Researcher: The target is an ABM domain-containing protein from Pseudomonadota: MSQPIKLVAMMDLKTDAWPNIAAAVEQCVTLSRQEPGNMSYTVNKDLDKADRIVFIECWANEAAIDEHNSTAHFQNLIKTVEPYLREPMQLLKLSEITTF

The starting nanobody, numbered sequentially rather than by an antibody scheme, is: EVQLLESGGGEVQPGGSLRLSCAASGFTLSKVWVSWYRQAPGKQREWVSTITILGDTYYAESVKGRFTISRDNAKNTLYLQMSSLRAEDTAVYYCAKVWPAPGLNPESSDSVDYWGQGTLVTVKP

A model of the two together, with the target as the first chain:
Amino acid sequence: MSQPIKLVAMMDLKTDAWPNIAAAVEQCVTLSRQEPGNMSYTVNKDLDKADRIVFIECWANEAAIDEHNSTAHFQNLIKTVEPYLREPMQLLKLSEITTF
Amino acid sequence: EVQLLESGGGEVQPGGSLRLSCAASGFTLSKVWVSWYRQAPGKQREWVSTITILGDTYYAESVKGRFTISRDNAKNTLYLQMSSLRAEDTAVYYCAKVWPAPGLNPESSDSVDYWGQGTLVTVKP
Repeated sequence: MSQPIKLVAMMDLKTDAWPNIAAAVEQCVTLSRQEPGNMSYTVNKDLDKADRIVFIECWANEAAIDEHNSTAHFQNLIKTVEPYLREPMQLLKLSEITTF
Repeated sequence: EVQLLESGGGEVQPGGSLRLSCAASGFTLSKVWVSWYRQAPGKQREWVSTITILGDTYYAESVKGRFTISRDNAKNTLYLQMSSLRAEDTAVYYCAKVWPAPGLNPESSDSVDYWGQGTLVTVKP
């Protein structure tokens, strides 16, 4: 079994974007948490940078992420947020360091 | 473990054809975006073609009408059918698993999650 994979996805949004994307974000968060391979899924405000939202996710393995990326709720999210991004989304793909 | 293994490269005369294959393991090709890139000697790696999860295909201007990207989901294999080959098509060709993320340009190598090892295509002068 591979180790869980954490994703940090950062979106810098145009001013006043949130009302236009909030429903798609809520749907994606809700449905992603129901995916069998999802271990956690949150969307967060950056407290130090206005109009930045950050998704923090944990997935069981690569296949779970691929399945998530193929879902209607993910595809709808990326289509909906695309026109409101100031720059391309930044993505970190992480494995927890557990040995000290 | 995600692996991408290209094959089908070789020497070909100008105007000739080749079909490249990329055998994928550790993931399902139909659930991801996959692309071909190439790198000529002394040049930057450049995007060639992409197929999306939904099967939509996109091509670099330099290869439109000559190259066709496709996949065989039963074999978990990506293909690049190349025809009307020219000297400038000489390069190492790479397949790549690509993030389908908002704002990421499939033409940019920054969108690549995993690279294959490459297969050499040489178009003779």

How does it sit?

Modeller: The structures and binding effects here are a model's predictions, not measurements. Binder CDR3 supplies most of the interface. Trp99 lies against target Ile65, Leu91 and Lys93, Pro102 meets a hydrophobic patch, and Lys97, Asp113 and Tyr114 engage target Glu62, Asp66 and Lys93. CDR1 and CDR2 touch a target helix.

Researcher: Binder Phe27 grazes target Asp66. Is F27Y favourable?

Modeller: No, it is predicted to be unfavourable. The variant has no reliable pose, so contacts cannot explain the cost of the added hydroxyl.

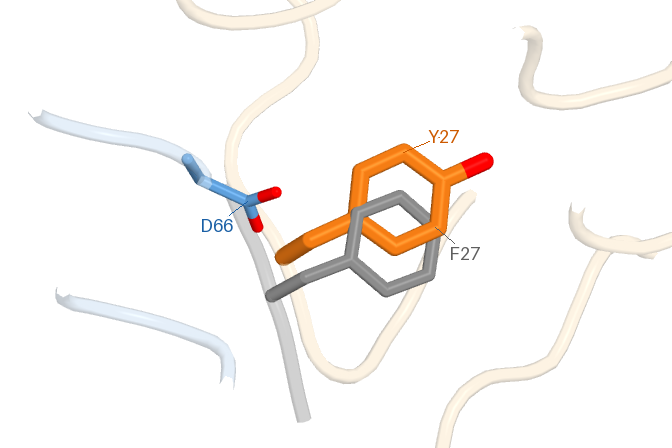
F27Y beside target Asp66, with the old side chain gray, the new one orange and the target blue. The close-ups each come from a single predicted structure, whose polar contacts are dashed; only those that persist from model to model count as bonds in the text.

Researcher: Binder Pro100 rests against target Asn69. Keep or cut P100M?

Modeller: Cut; predicted binding worsens greatly. The pose is uncertain, but a flexible methionine may lose the backbone restraint that proline supplies.

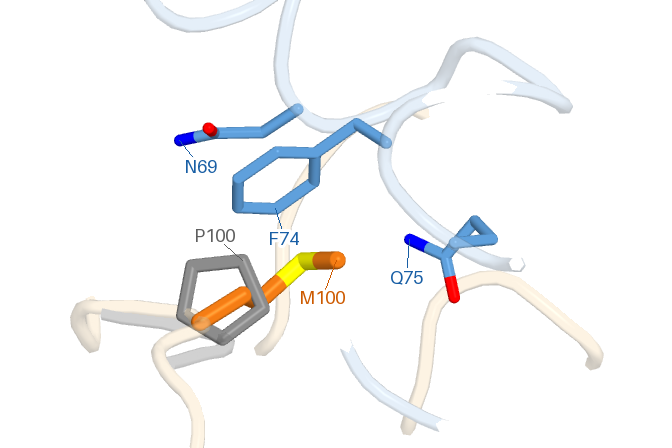
P100M with target Asn69, Phe74 and Gln75.

Researcher: Is P100S, at that same contact, likely to be harmful?

Modeller: Yes, it is expected to be very harmful, again without a dependable pose. With both a long nonpolar and a small polar replacement failing, the proline ring itself probably matters.

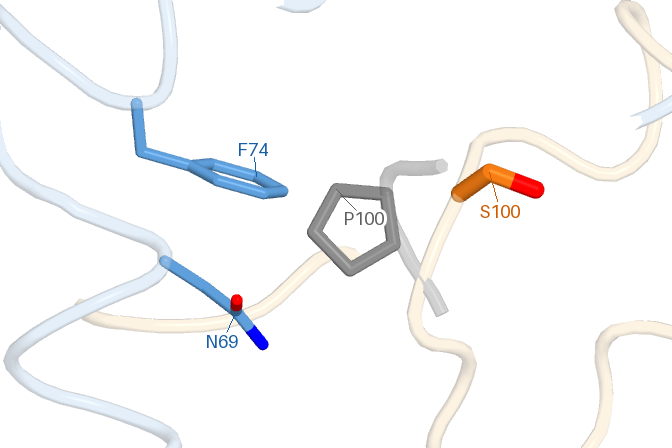
P100S laid onto the parent's pose, with target Asn69 and Phe74.

Researcher: Binder Lys97 forms salt bridges with target Glu62 and Asp66. Pro102 contacts target Met11, Ile78, Leu85 and Met89, and Gly103's backbone hydrogen-bonds to target Glu82. Is K97R+P102F+G103K an upgrade?

Modeller: No, it's a large predicted downgrade, with no trustworthy placement. Three bigger side chains may crowd the interface, but no single mutation can be blamed.

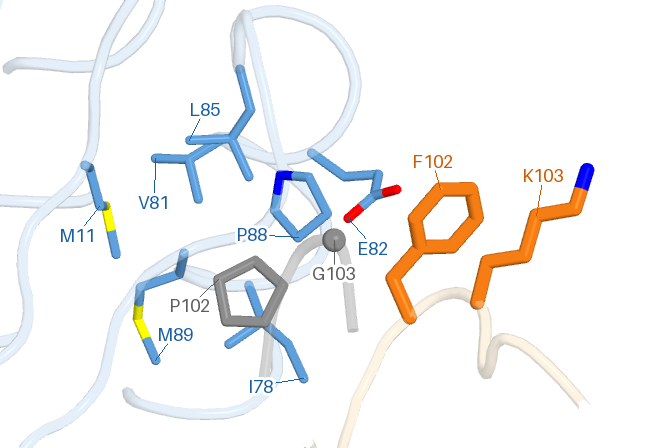
P102F+G103K laid onto the parent's pose, near target Ile78, Glu82, Leu85 and Met89.

Researcher: Is G103D favourable, at the glycine bonded to target Glu82?

Modeller: No, it is modelled as unfavourable. Its contacts are unresolved, though an acid beside that glutamate could be repelled.

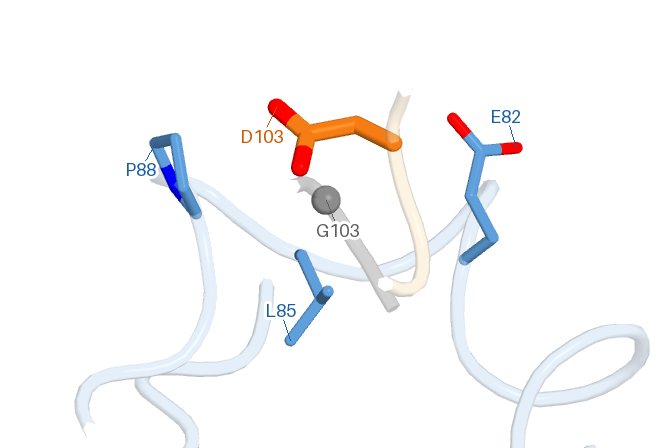
G103D with target Glu82, Leu85 and Pro88.

Researcher: Binder Tyr114 leans on target Glu62 and hydrogen-bonds to both it and target Lys93. Your call on Y114T?

Modeller: Cut; computed binding is far worse. No clear pose emerges, but threonine's hydroxyl probably cannot reach those partners.

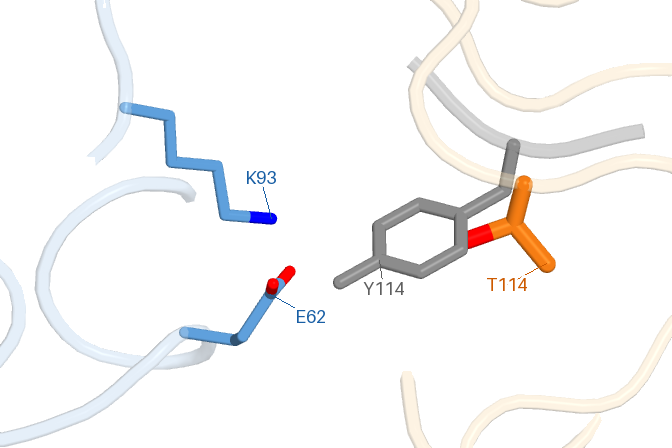
Y114T with target Glu62 and Lys93.

Researcher: Binder Ser108 makes no lasting target contact. Is S108T likely to hurt?

Modeller: No, it is predicted to help, and this design becomes the parent. Threonine makes no stable contact either, so the interface doesn't explain the gain.

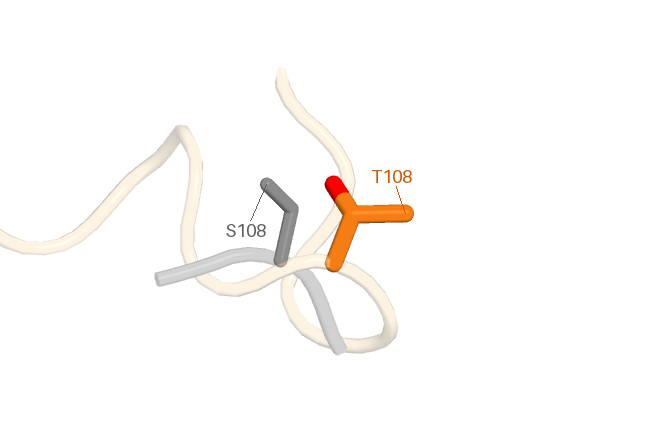
S108T, with no target residue close enough to draw.

Researcher: Binder Trp33, in CDR1, also lacks a consistent target partner. Is W33N an upgrade over that parent?

Modeller: Yes, a predicted upgrade, and it is carried forward. Asn33 has no regular partner, but binder Ile53 gains contact with target Asn69 and binder Pro102 with target Glu82, while Trp99 loses target Leu7. Removing bulk may let the loops settle differently.

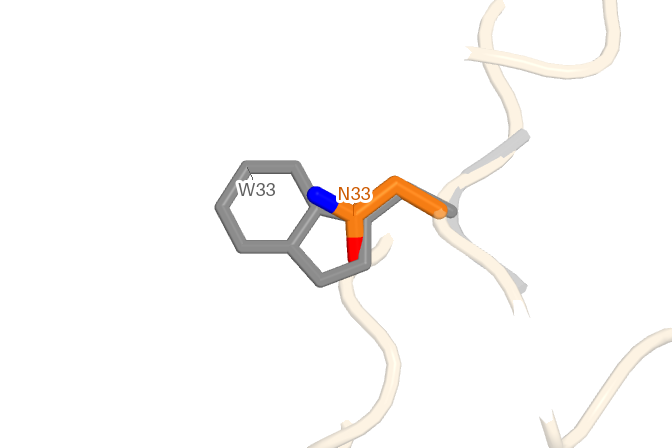
W33N, with no target residue within drawing range.

Researcher: Binder Gly103 now only brushes target Glu82, Leu85, Pro88 and Met89. Is G103P favourable?

Modeller: No, the prediction is unfavourable. Proline sits against target Glu82 and Pro88, but in this parent its restricted backbone may cost more than the packing returns.

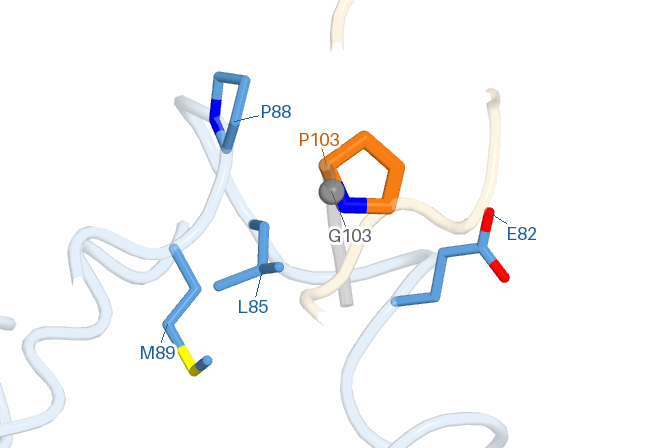
G103P with target Glu82, Leu85, Pro88 and Met89.

Researcher: Binder Lys31, in CDR1, touches target Ser70 and forms a salt bridge with target Glu67. K31N: keep, cut or indifferent?

Modeller: Indifferent; predicted binding is about flat, so the parent stays. Asn31 hydrogen-bonds to target Asp66 and Asn69, and binder Thr28 also bonds to that aspartate. However, the Glu67 bridge goes, as does binder Lys97's bridge to Asp66. Gains and losses plausibly cancel.

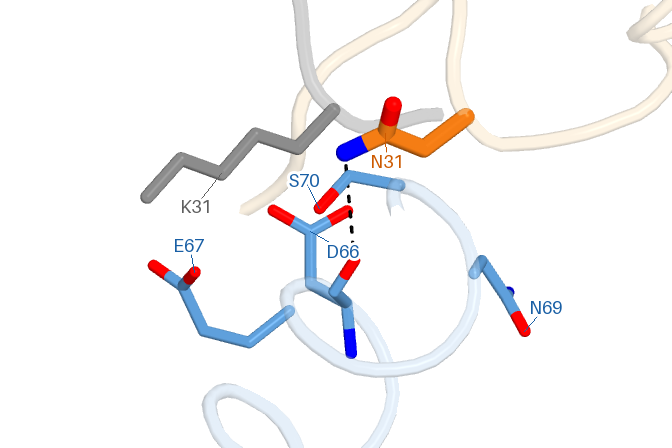
K31N with target Asp66, Glu67, Asn69 and Ser70.

Researcher: Binder Ala101 contacts target Met89, while Gly103 and Leu104 skim the area around target Pro88. Is A101T+G103P+L104R likely to be harmful?

Modeller: Yes, binding is expected to weaken. Thr101 retains its contact, Pro103 meets target Ile78 and Glu82, and Arg104 forms a salt bridge with that glutamate. These contacts don't explain the loss, and the trial doesn't separate the mutations.

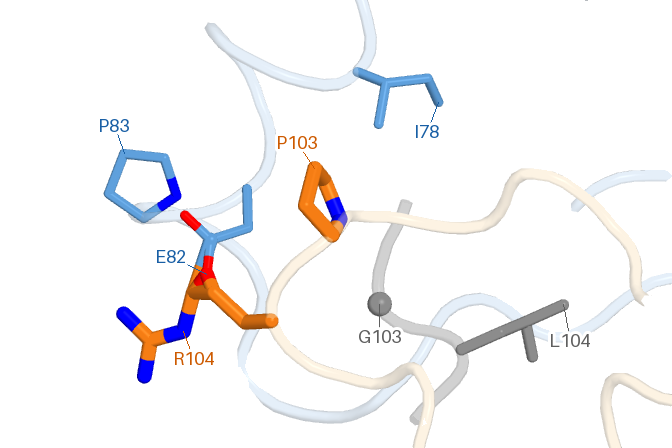
G103P+L104R near target Ile78, Glu82 and Pro83, with the parent laid onto the new pose.

Researcher: Is Y114L an upgrade, replacing the tyrosine that links target Glu62 and Lys93?

Modeller: No, it's a modelled downgrade. Leucine holds no persistent contact and cannot make those hydrogen bonds. Together with threonine, it suggests this position needs both reach and a polar tip.

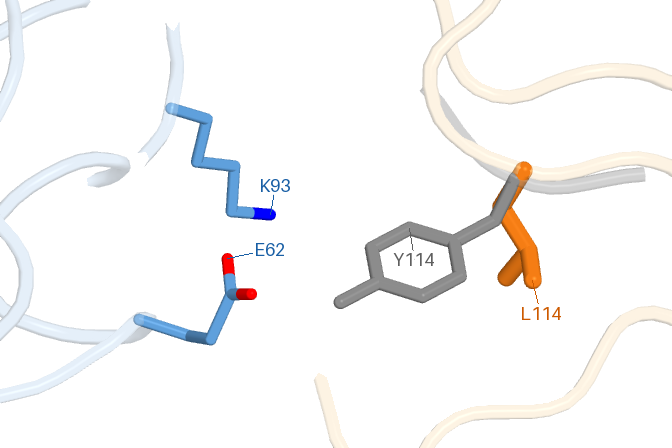
Y114L with target Glu62 and Lys93.

Researcher: Is G103E favourable, where the glycine lightly touches target Glu82 and its neighbours?

Modeller: No, it is predicted to be strongly unfavourable. The new glutamate presses against target Glu82. As with aspartate, like-charge repulsion is a reasonable explanation.

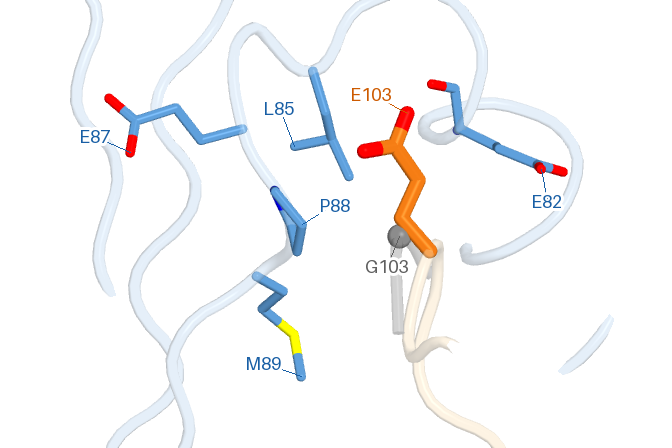
G103E with target Glu82, Leu85, Glu87, Pro88 and Met89.

Researcher: Binder Leu54, in CDR2, grazes target Gln75, Gly103 has those same light contacts, and Ser111 has no steady partner. Keep or cut L54P+G103P+S111L?

Modeller: Keep; predicted binding improves greatly, making this the parent. Pro54 still grazes target Gln75, Pro103 rests on target Glu82 and Pro88, and Leu111 brushes target Met89 and Leu91. Binder Lys31, Trp99 and Leu104 gain packing against target Asp66, Leu7 and Ile78, respectively, suggesting a snugger fit. Since G103P alone is worse, the gain presumably needs one or both accompanying mutations.

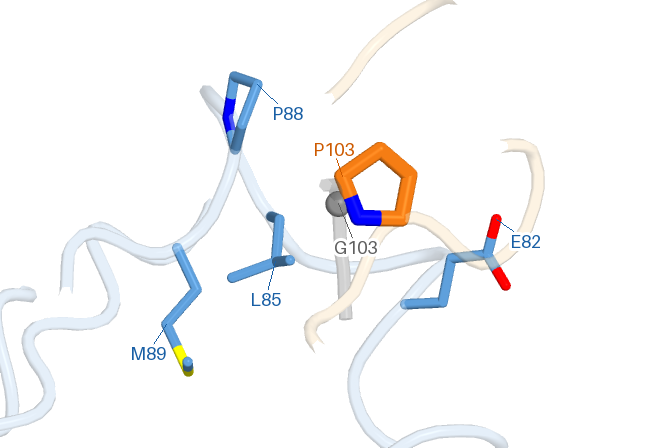
G103P among target Glu82, Leu85, Pro88 and Met89.

Researcher: Binder Leu104 now lies against target Ile78, Lys79 and Glu82. Thr108 skims target Pro88, and Asp113 forms a salt bridge with target Lys93, close to target Glu62. Is L104R+T108Y+D113Q likely to hurt?

Modeller: Yes, the predicted harm is large. Arg104 bonds to target Leu85's backbone, Tyr108 meets target Pro88, and Gln113 trades the salt bridge for a hydrogen bond to target Glu62. Binder Pro102 loses its backbone bond to target Met89, Pro103 its packing with target Pro88, and Tyr114 its bond to target Lys93. Those losses probably outweigh the additions.

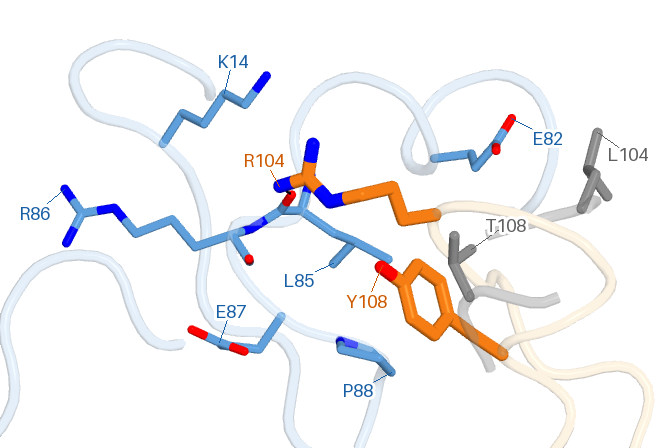
L104R+T108Y near target Glu82, Leu85 and Pro88, with the parent laid onto the new pose.

Researcher: Binder Pro102 and Pro103 together cover target Ile78, Glu82, Leu85, Pro88 and Met89, and Asp113 pairs with target Lys93. Is P102V+P103V+D113Y an upgrade?

Modeller: No, it's a steep computed downgrade. Neither valine keeps hold of the target, Tyr113 touches target Lys93 without a salt bridge, and binder Leu104 loses its backbone bond to target Glu82. The prolines may hold the loop in shape, though the lost charge could also matter.

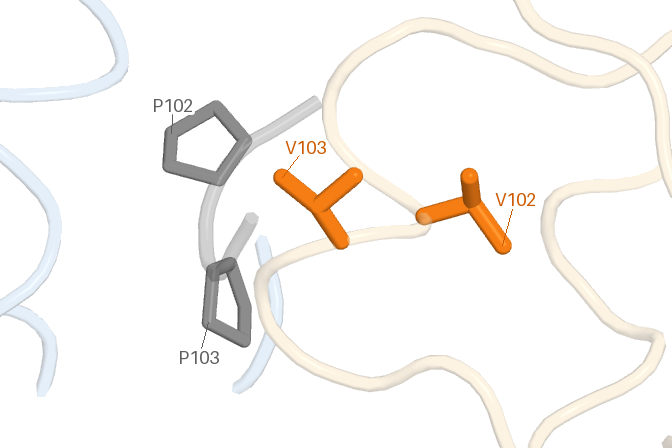
P102V+P103V, with the parent laid onto the new pose and no target residue close enough to draw.

Researcher: Is L104R favourable alone, replacing the leucine against target Ile78, Lys79 and Glu82?

Modeller: No, it is predicted to be unfavourable. Arginine bonds to target Glu82's backbone, but leucine's packing disappears, as does binder Pro102's against target Met89. A charged tip seems a poor exchange for nonpolar contact along this helix.

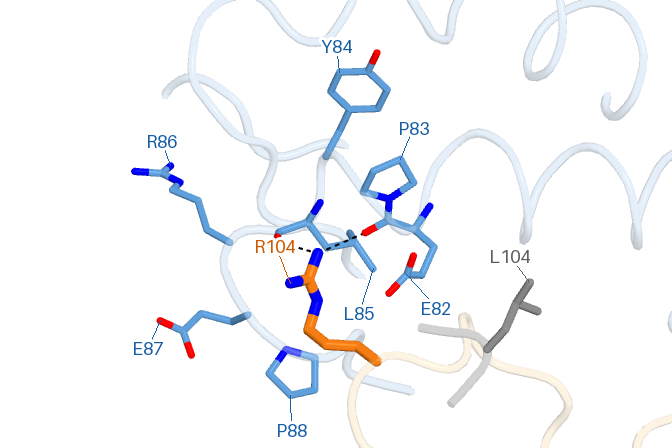
L104R near target Glu82, Leu85 and Pro88, with the parent laid onto the new pose.

Researcher: And your call on L104H, at the same helix contact?

Modeller: Cut; modelled binding worsens. Histidine preserves the backbone bond to target Glu82 but loses the packing, again suggesting that leucine's aliphatic side chain matters.

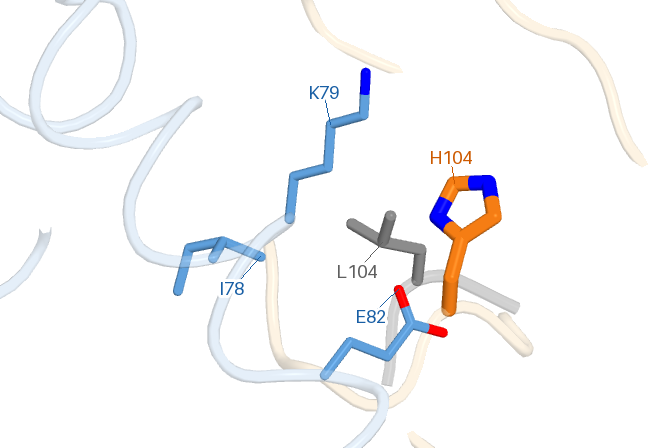
L104H with target Ile78, Lys79 and Glu82.

Researcher: Binder Val32, in CDR1, sits against target Asp66. Is V32A likely to be harmful?

Modeller: No, it is expected to help, and it is kept. Alanine makes no regular target contact. Trimming a nonpolar group beside a carboxylate may ease crowding or let water in, though the contacts don't establish this.

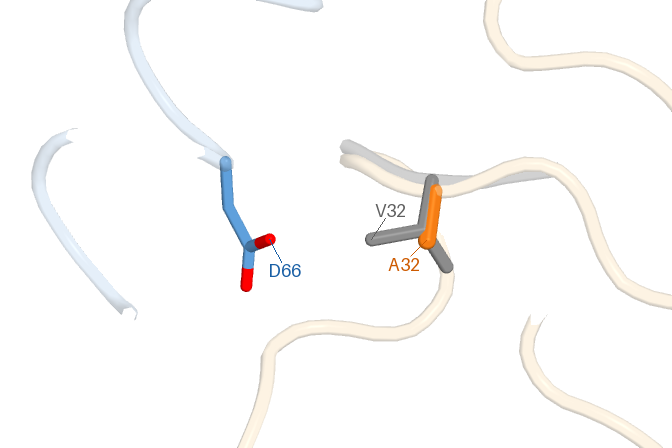
V32A with target Asp66.

Researcher: Which design is best overall?

Modeller: It carries V32A+W33N+L54P+G103P+S108T+S111L, has a confidently modelled interface, and is predicted to bind far better than the start. Its sequence is: EVQLLESGGGEVQPGGSLRLSCAASGFTLSKANVSWYRQAPGKQREWVSTITIPGDTYYAESVKGRFTISRDNAKNTLYLQMSSLRAEDTAVYYCAKVWPAPPLNPETSDLVDYWGQGTLVTVKP

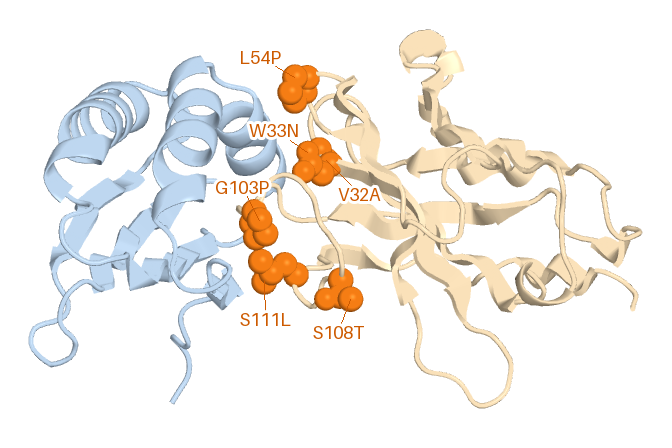
The final complex, with the target pale blue, the binder pale orange and the side chains changed from the start as orange spheres.

Researcher: What does this target want from a binder?

Modeller: The predictions favour a proline-rich, largely nonpolar CDR3. Binder Trp99 covers target Leu7, Ile65 and Leu91, and Pro100 meets target Asn69 and Phe74. Pro102 fits against target Ile78, Leu85 and Met89, bonding backbone to backbone with that methionine. At binder position 104, leucine is preferred to arginine or histidine.

Beside that core, they favour retaining the polar network: positive Lys97 for target Glu62 and Asp66, negative Asp113 for target Lys93, and Tyr114's long reach to target Glu62 and Lys93. Of these three, only the tyrosine is tested alone. Smaller residues are preferred at binder positions 32 and 33, and threonine at 108, while Pro103 is favoured only in the design that also has Pro54 and Leu111.

They argue against acids at binder position 103, replacing Pro100 or Tyr114, and giving up nonpolar packing for an extra polar contact.